The starting design was a nanobody that sat with its CDR2 and CDR3 loops against a bacterial 5-formyltetrahydrofolate cyclo-ligase. All structures and effects on binding described here came from a prediction model, and none from the bench.

Target: MPASQKKLMRIVMKEKRRILFQDRPDAGEKIVTHFFNFFDLPPDAIVGGYWPMKSELDIKPLLNKLLDKGFRCALPSITSEGLIYRAWTSSTHLEKGTFHALEPPSTAPATIPNVLLVPLLAFDKEGHRLGYGQGHFDRLLHQHKVLTIGVGFRGQEVEQIPRQDHDFALNYILTEKGVMTPMSPL

Starting nanobody: EVQLVESGGGLVQPGGSLRLSCAASGSTVNPIQQAWYRQAPGKGRELVAGIILFVRPYYADSVKGRFTISRDNAKNTLYLQMNSLRPEDTAVYYCAFGDSFGSSRGIFDYWGQGTLVTVSS

Modelled complex:
Amino acid sequence: MPASQKKLMRIVMKEKRRILFQDRPDAGEKIVTHFFNFFDLPPDAIVGGYWPMKSELDIKPLLNKLLDKGFRCALPSITSEGLIYRAWTSSTHLEKGTFHALEPPSTAPATIPNVLLVPLLAFDKEGHRLGYGQGHFDRLLHQHKVLTIGVGFRGQEVEQIPRQDHDFALNYILTEKGVMTPMSPL
Amino acid sequence: EVQLVESGGGLVQPGGSLRLSCAASGSTVNPIQQAWYRQAPGKGRELVAGIILFVRPYYADSVKGRFTISRDNAKNTLYLQMNSLRPEDTAVYYCAFGDSFGSSRGIFDYWGQGTLVTVSS
């Protein structure tokens, strides 16, 4: 039942996010300020981001600012065994990978982020998220203690995300309006 | 097993200062979340200040600018510096440690026994 509810919600929320993307052209710049006002990363932090696709909130300004501050960054690569992260800098040549997403080359070193920036289709006030249904982030989160930050437009909030037993709530949600701390489930 | 022991409470006049300490034993503690709570007589327990790994320290509005939370990782000790104390700060103060990001906000695995702070003329 939750899987079919998620499928319908993805259809609706893809269109809503497209509209928010058009209406919020400076969101990528605004999240930089909000990020550094709220988070205090140690110098050895490794931040796994995403390369924005379609109407995903553009985190490239944040990624570049993280590099400028001396933090290590990484981007995901989809392998036959799942999602891994590879080192990324502004000079890294990205390649087209699975699902037409740009990925670091296979020669870039694999790494394990301790902070993840996670793209969203929707989220709720308890920190549950809706993604593209591949489950790649959820599997990674089972393996490591990682700070998870969902990134999206404030207008992507919904009343409730349908849940499955293996789903994890995000620790924080970063939007153009600020950082949101999810409420505990009742 | 981790045990938390608070110290540094006592009687102080309004406007005074105290520094609370929370010593953790059980040597392998590596907390993700650390916080101070307080409970005044007849009231519920409330958050005072907290540290979450990778996040700037946070404070209840009633104590911002007067209280400072800090930690010494080498000593496994959490501190609360309380300045400009007021009668309404009178409470039993508890420290709390949590082991993972997966815990809900405000759910901690270990709690101390508390130390009494009394602010009175």

Numbering runs sequentially along each chain, without an antibody scheme. In CDR2, Phe54 made a main-chain hydrogen bond to target Asp40 and laid its ring against Leu41, Pro42, Asn114, Val115 and Leu147. Binder Val55 rested on target Phe38, Phe39 and Tyr172, while binder Arg56 bonded to the backbone of target Phe36 and Phe38. In CDR3, Asp99 bonded to target Lys145, and Phe101 covered target Val146, Leu147 and Asn171.

## Mutant 1

Phe54Tyr/Val55Asn/Ser104Tyr was predicted to bind far worse than the start. The model could not place it reliably, leaving no new contacts to inspect. Binder Ser104 had only grazed the target, so the likelier cause was adding polar groups at 54 and 55, against largely hydrophobic surface.

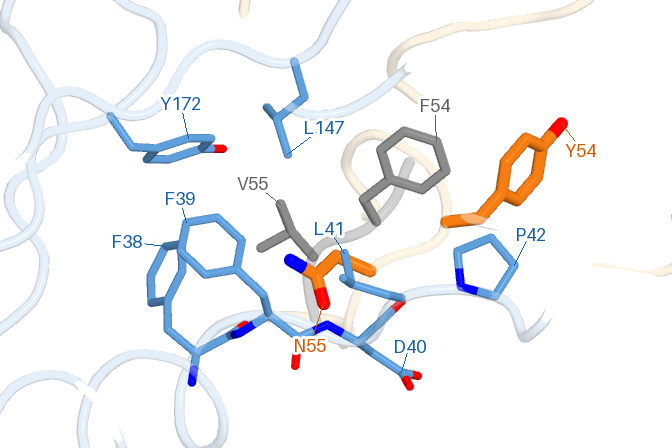
Phe54Tyr/Val55Asn is overlaid on the earlier pose near target Phe38, Leu41 and Tyr172, with old side chains gray, new ones orange and target residues blue. Each close-up shows one of several predicted models, with close polar atoms joined by dashes; the text follows the consensus of the predictions, so the two can differ.

## Mutant 2

Phe54Gly/Val55Met/Arg105Thr came out far behind the start in the prediction, with no dependable pose. Glycine removed the ring that had lain against target Leu41 and Val115 and probably loosened the loop, though the longer methionine may also have fitted poorly.

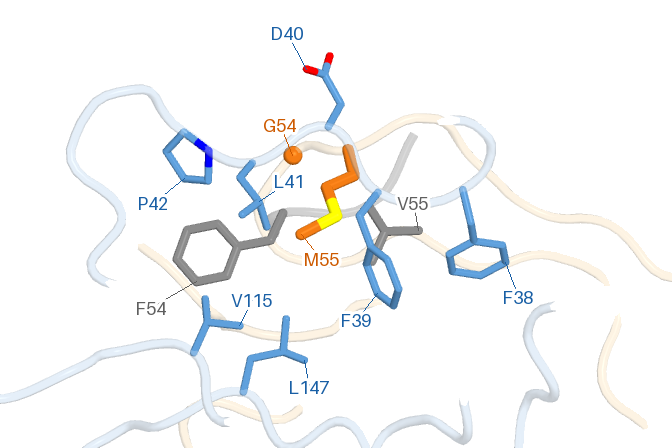
Phe54Gly/Val55Met is shown with target Phe38, Phe39, Leu41 and Val115.

## Mutant 3

Leu53Arg/Arg56Lys/Ser104Arg was predicted to bind better and became the best design so far. Binder Lys56 kept the bonds to target Phe36 and Phe38 and added one to the backbone of Asn37. The pose shifted, bringing binder Ser100 and Phe101 into contact with target His144. Neither new arginine held a steady contact, but the gain could not be assigned to any one mutation.

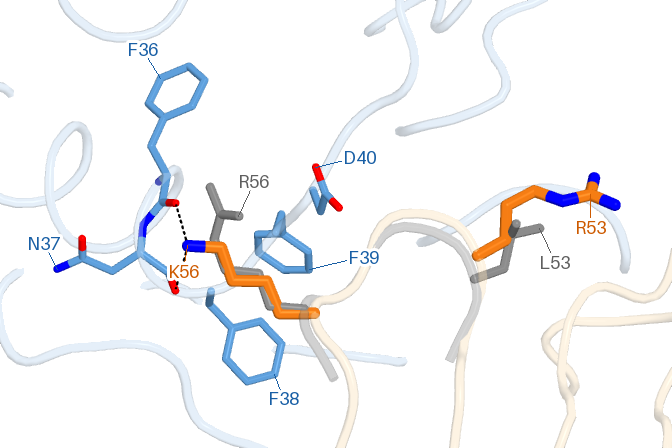
Leu53Arg/Arg56Lys is shown with target residues Phe36 through Asp40.

## Mutant 4

Phe54Gln/Val55His/Ser103Asp was predicted to be strongly deleterious relative to mutant 3, and no convincing complex emerged. Two hydrophobic CDR2 side chains had turned polar, and a charge had appeared where binder Ser103 met target Phe168. Each would plausibly be costly to bury.

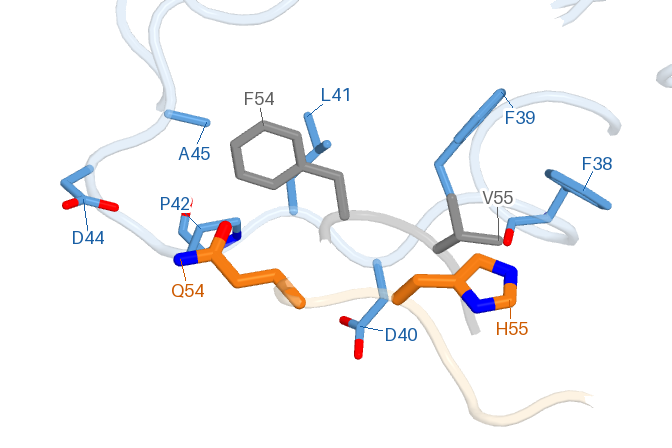
Phe54Gln/Val55His is overlaid on the earlier pose near target Phe38, Phe39 and Leu41.

## Mutant 5

With Phe54Val/Gly102Leu/Arg105Leu, the nanobody was predicted to bind far worse, and its placement became uncertain. Valine is hydrophobic but probably too short to replace the ring. Binder Gly102 and Arg105 had also supplied hydrogen bonds, to target Asn171 and Tyr172 respectively.

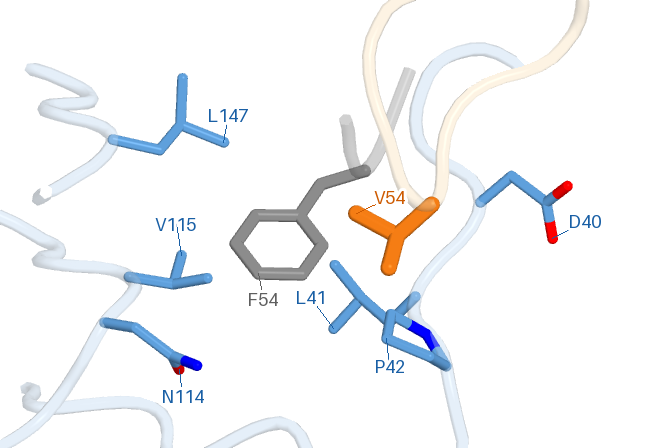
Phe54Val is shown with target Leu41, Pro42, Val115 and Leu147.

## Mutant 6

Phe54Gly/Phe101Asn/Gly102Lys fell far behind in the prediction and had no trustworthy pose. Both binder phenylalanines had leaned on target Leu147, so removing them together presumably stripped out much of the hydrophobic core of the interface.

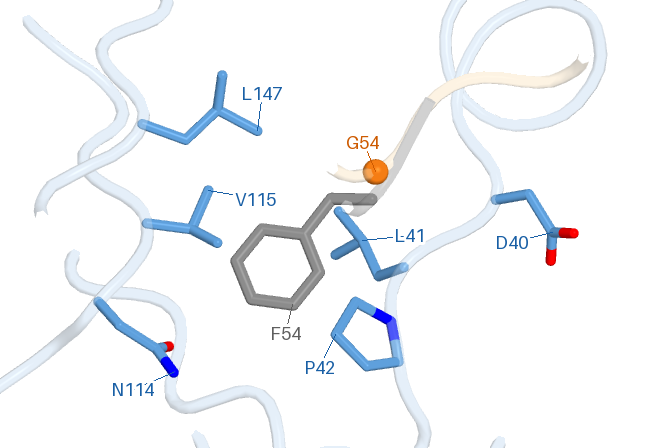
Phe54Gly is shown with target Leu41, Val115 and Leu147.

## Mutant 7

Ile52Phe/Phe54Leu/Val55Gly was predicted to bind much worse, with no reliable placement. Binder Ile52 had rested on target Leu186. A ring there apparently could not make up for a smaller side chain at 54 and none at 55, and may itself have crowded the site.

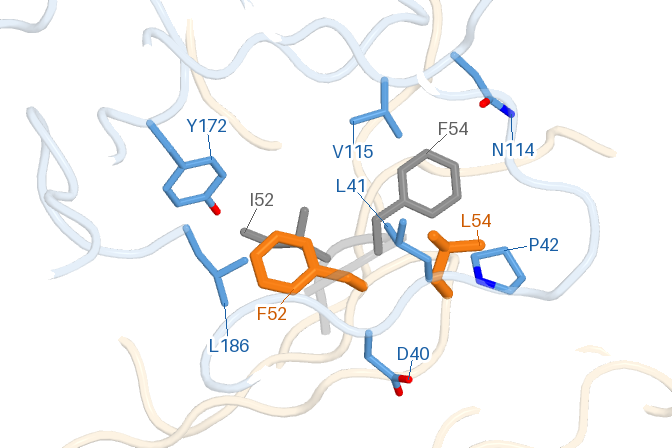
Ile52Phe/Phe54Leu is overlaid on the earlier pose near target Leu41, Val115 and Leu186.

## Mutant 8

Tyr58Asn/Gly102Asp/Arg105Phe was predicted to be neutral, so mutant 3 remained the best design so far. The hydrogen bonds from binder positions 102 and 105 to target Asn171 and Tyr172 disappeared, as did a glancing contact from binder Tyr58. That suggested none was essential.

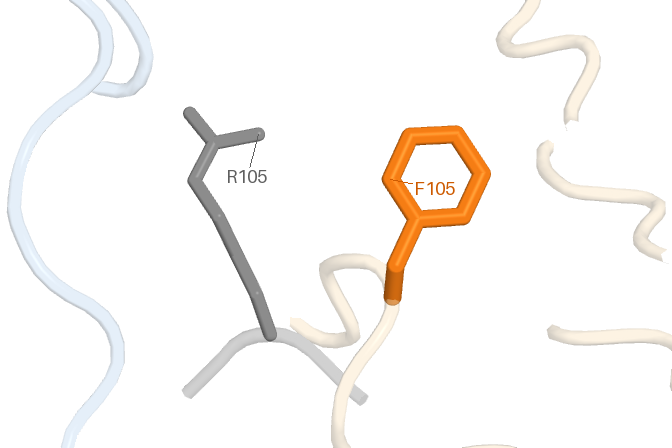
Arg105Phe is shown with the old binder laid onto the new pose and no target residue near enough to draw.

## Mutant 9

Gly50Arg/Lys56Ile/Tyr58Asn came out about level in the prediction and was not kept. Binder Ile56 lost the bonds to target Phe36 and Asn37 but retained the main-chain bond to Phe38, while binder Arg50 and Asn58 made no steady contact. In the shifted pose, binder Asp99 formed a salt bridge with target Lys145, which may have compensated.

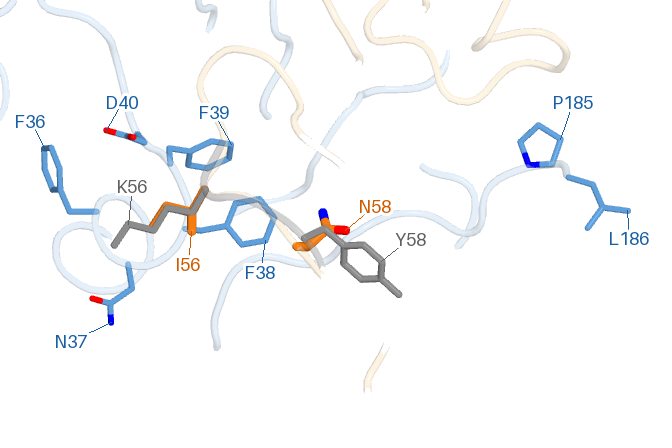
Lys56Ile/Tyr58Asn is shown with target Phe36, Asn37, Phe38 and Leu186.

## Mutant 10

Phe54Val/Gly102His/Phe108Met was predicted to be highly deleterious, and the model settled on no clear pose. Binder Phe108 had only brushed target Leu186, and position 102 had already tolerated aspartate, so suspicion fell mainly on the missing ring at 54.

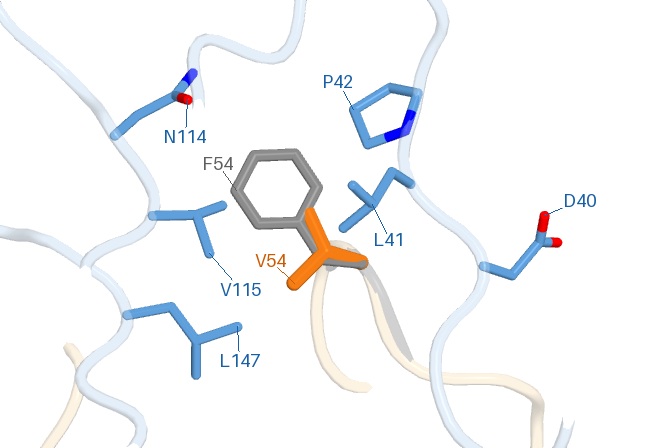
Phe54Val is shown with target Pro42, Asn114 and Val115.

## Mutant 11

Asp99Glu/Ser103Met/Arg105Tyr was predicted to bind worse than mutant 3. Binder Glu99 lost the bond to target Lys145, and binder Met103 left target Phe168. The new tyrosine gave up target Tyr172 and merely skimmed Ser184. These small CDR3 losses probably added up.

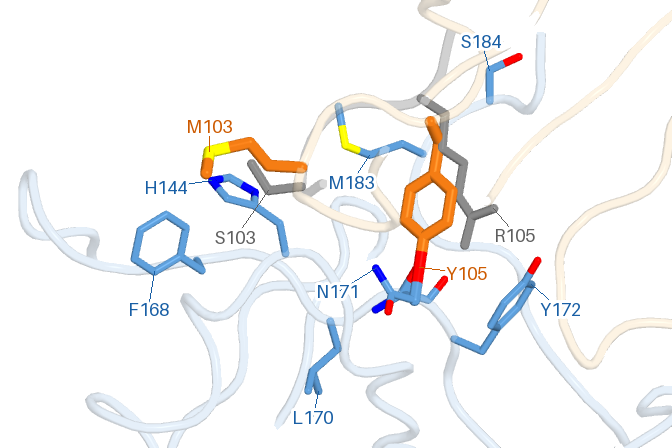
Ser103Met/Arg105Tyr is shown with target Phe168, Tyr172 and Ser184.

## Mutant 12

Ile32Asn/Gln33Arg/Arg105Tyr came out far ahead in the prediction and became the best design so far. In CDR1, Arg33 bonded to the backbone of target Pro185, while Asn32 eased away from target Lys145. Binder Tyr105 made a main-chain bond to target Ser184 and lay against Leu186.

Elsewhere, binder Ile52 reached target Pro185, binder Phe54 added target Ala45, and binder Arg53 formed a salt bridge with target Asp44. Hydrogen bonds to target His144 and Lys145 were lost, but the hold on the target's C-terminal tail and the added CDR2 contacts seemed to outweigh them. Arg105Tyr had also been in mutant 11, so its contacts evidently depended on the accompanying mutations.

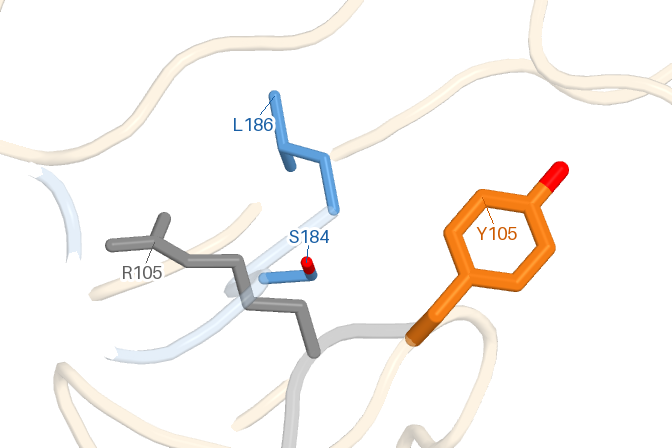
Arg105Tyr is shown by target Ser184 and Leu186, with the old binder laid onto the new pose.

## Mutant 13

Val55Asn/Phe101Pro/Tyr105Arg was predicted to bind far worse than mutant 12 and could not be placed with confidence. It replaced side chains that had covered target Phe38, Val146 and Leu186, probably weakening three hydrophobic patches at once. Proline may also have distorted CDR3.

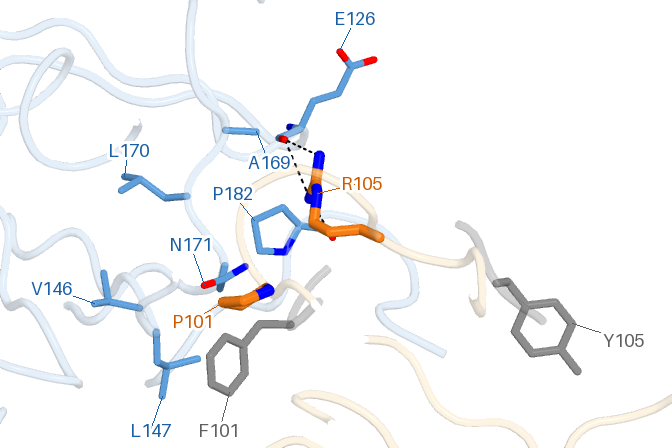
Phe101Pro/Tyr105Arg is shown with target Val146, Leu147 and Asn171.

## Mutant 14

Phe54Tyr/Lys56Arg/Ser100Lys came out far behind in the prediction. Binder Tyr54 kept most of the old contacts but lost target Ala45, and its hydroxyl may have suited this nonpolar site poorly. The other two positions let go of target Asn37 and His144, and the salt bridge to target Asp44 broke.

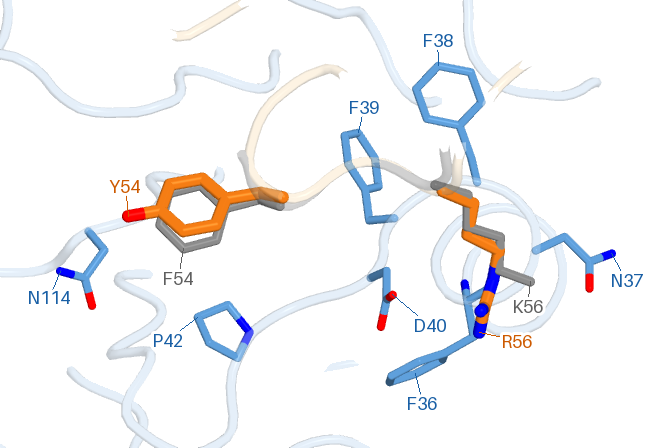
Phe54Tyr/Lys56Arg is shown with target Phe36, Phe38, Asp40 and Pro42.

## Mutant 15

For Gly102Ser/Ser103Thr/Ile107Asp the prediction was essentially unchanged, and mutant 12 was retained. Binder Thr103 gained a bond to the backbone of target Ser184 and touched Pro185, while binder Ser102 stayed peripheral and Asp107 made no steady contact. The contacts did not explain why the extra bond brought no gain.

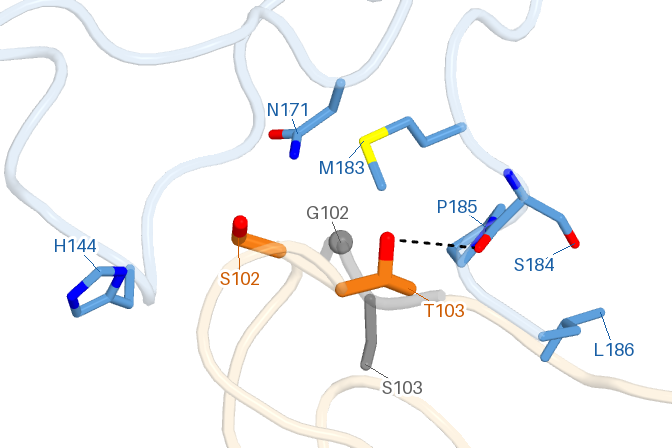
Gly102Ser/Ser103Thr is shown with target Asn171, Ser184 and Pro185.

## Mutant 16

Phe54Tyr/Lys56Leu/Tyr105Phe was predicted to be strongly deleterious. Binder Tyr54 lost target Ala45 and Asn114, leucine could not keep the bonds to target Phe36 and Asn37, and binder Phe105 slipped off target Leu186. The salt bridge to target Asp44 went too, and new contacts from binder Phe101 and Ser103 apparently did not compensate.

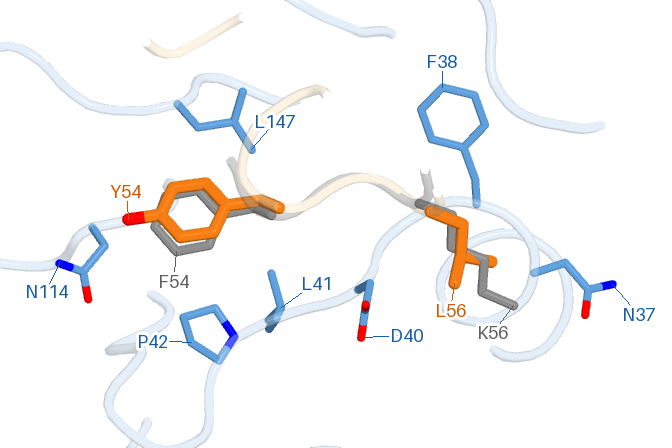
Phe54Tyr/Lys56Leu is shown with target Asn37, Phe38, Leu41 and Asn114.

## Mutant 17

With Phe54Trp/Asp99Ser/Gly102Lys, binding was predicted to be far worse. Binder Trp54 occupied the same site but lost target Ala45, and links to target Asn37, Asp44 and His144 disappeared. The larger ring may have nudged CDR2 out of position, a cost that a new bond from binder Lys102 to target Leu170 did not seem to repay.

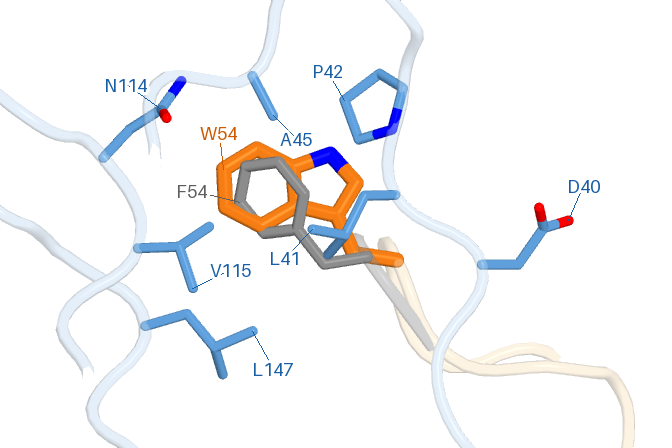
Phe54Trp is shown with target Leu41, Ala45, Val115 and Leu147.

## Mutant 18

Asn32Asp/Arg53Glu/Tyr105Arg came out far behind in the prediction. With its charge reversed, binder residue 53 abandoned target Asp44 for Lys145, which binder Asp32 also touched. Binder Arg105 stayed on target Leu186 but lost the bond to Ser184. Contacts with target Asn37, Ala45 and His144 also went, suggesting that the new charges favored a poorer fit.

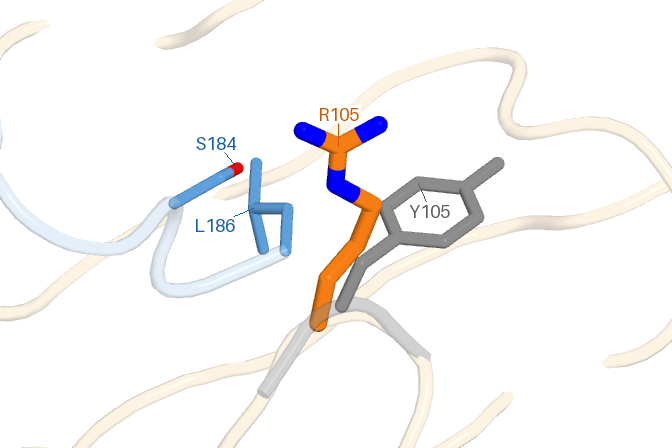
Tyr105Arg is shown with target Ser184 and Leu186.

## What the target wanted

The best design overall was mutant 12, which carried Ile32Asn/Gln33Arg/Leu53Arg/Arg56Lys/Ser104Arg/Arg105Tyr. It was predicted to bind far better than the start, although confidence in its modelled interface was only moderate.

Final nanobody: EVQLVESGGGLVQPGGSLRLSCAASGSTVNPNRQAWYRQAPGKGRELVAGIIRFVKPYYADSVKGRFTISRDNAKNTLYLQMNSLRPEDTAVYYCAFGDSFGSRYGIFDYWGQGTLVTVSS

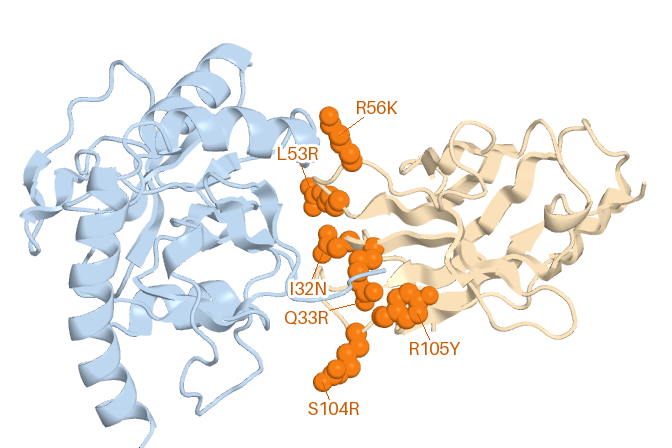
The final complex is shown with the target pale blue, the binder pale orange and the side chains that differ from the start as orange spheres.

The predictions favored a hydrophobic core of binder Phe54, Val55 and Phe101, set against the target surface around Phe38, Leu41, Val115 and Leu147. Every mutant that altered this core fell far behind, including those with tyrosine or tryptophan at 54, although none of these positions was mutated alone.

Around the core, they favored a positive charge at binder position 53 facing target Asp44, and a main-chain bond from position 56 to target Phe38, with lysine adding further bonds. They also favored a hold on the target's tail, Ser184 to Leu186, through binder Arg33 and Tyr105, supported by Leu47, Ile52, Tyr58 and Phe108. Binder positions 102, 103 and 107 tolerated some variation. On this evidence, the changes to avoid were shrinking, enlarging or adding polarity to Phe54, stripping hydrophobic side chains from 55 or 101, and probably placing an acid at 53.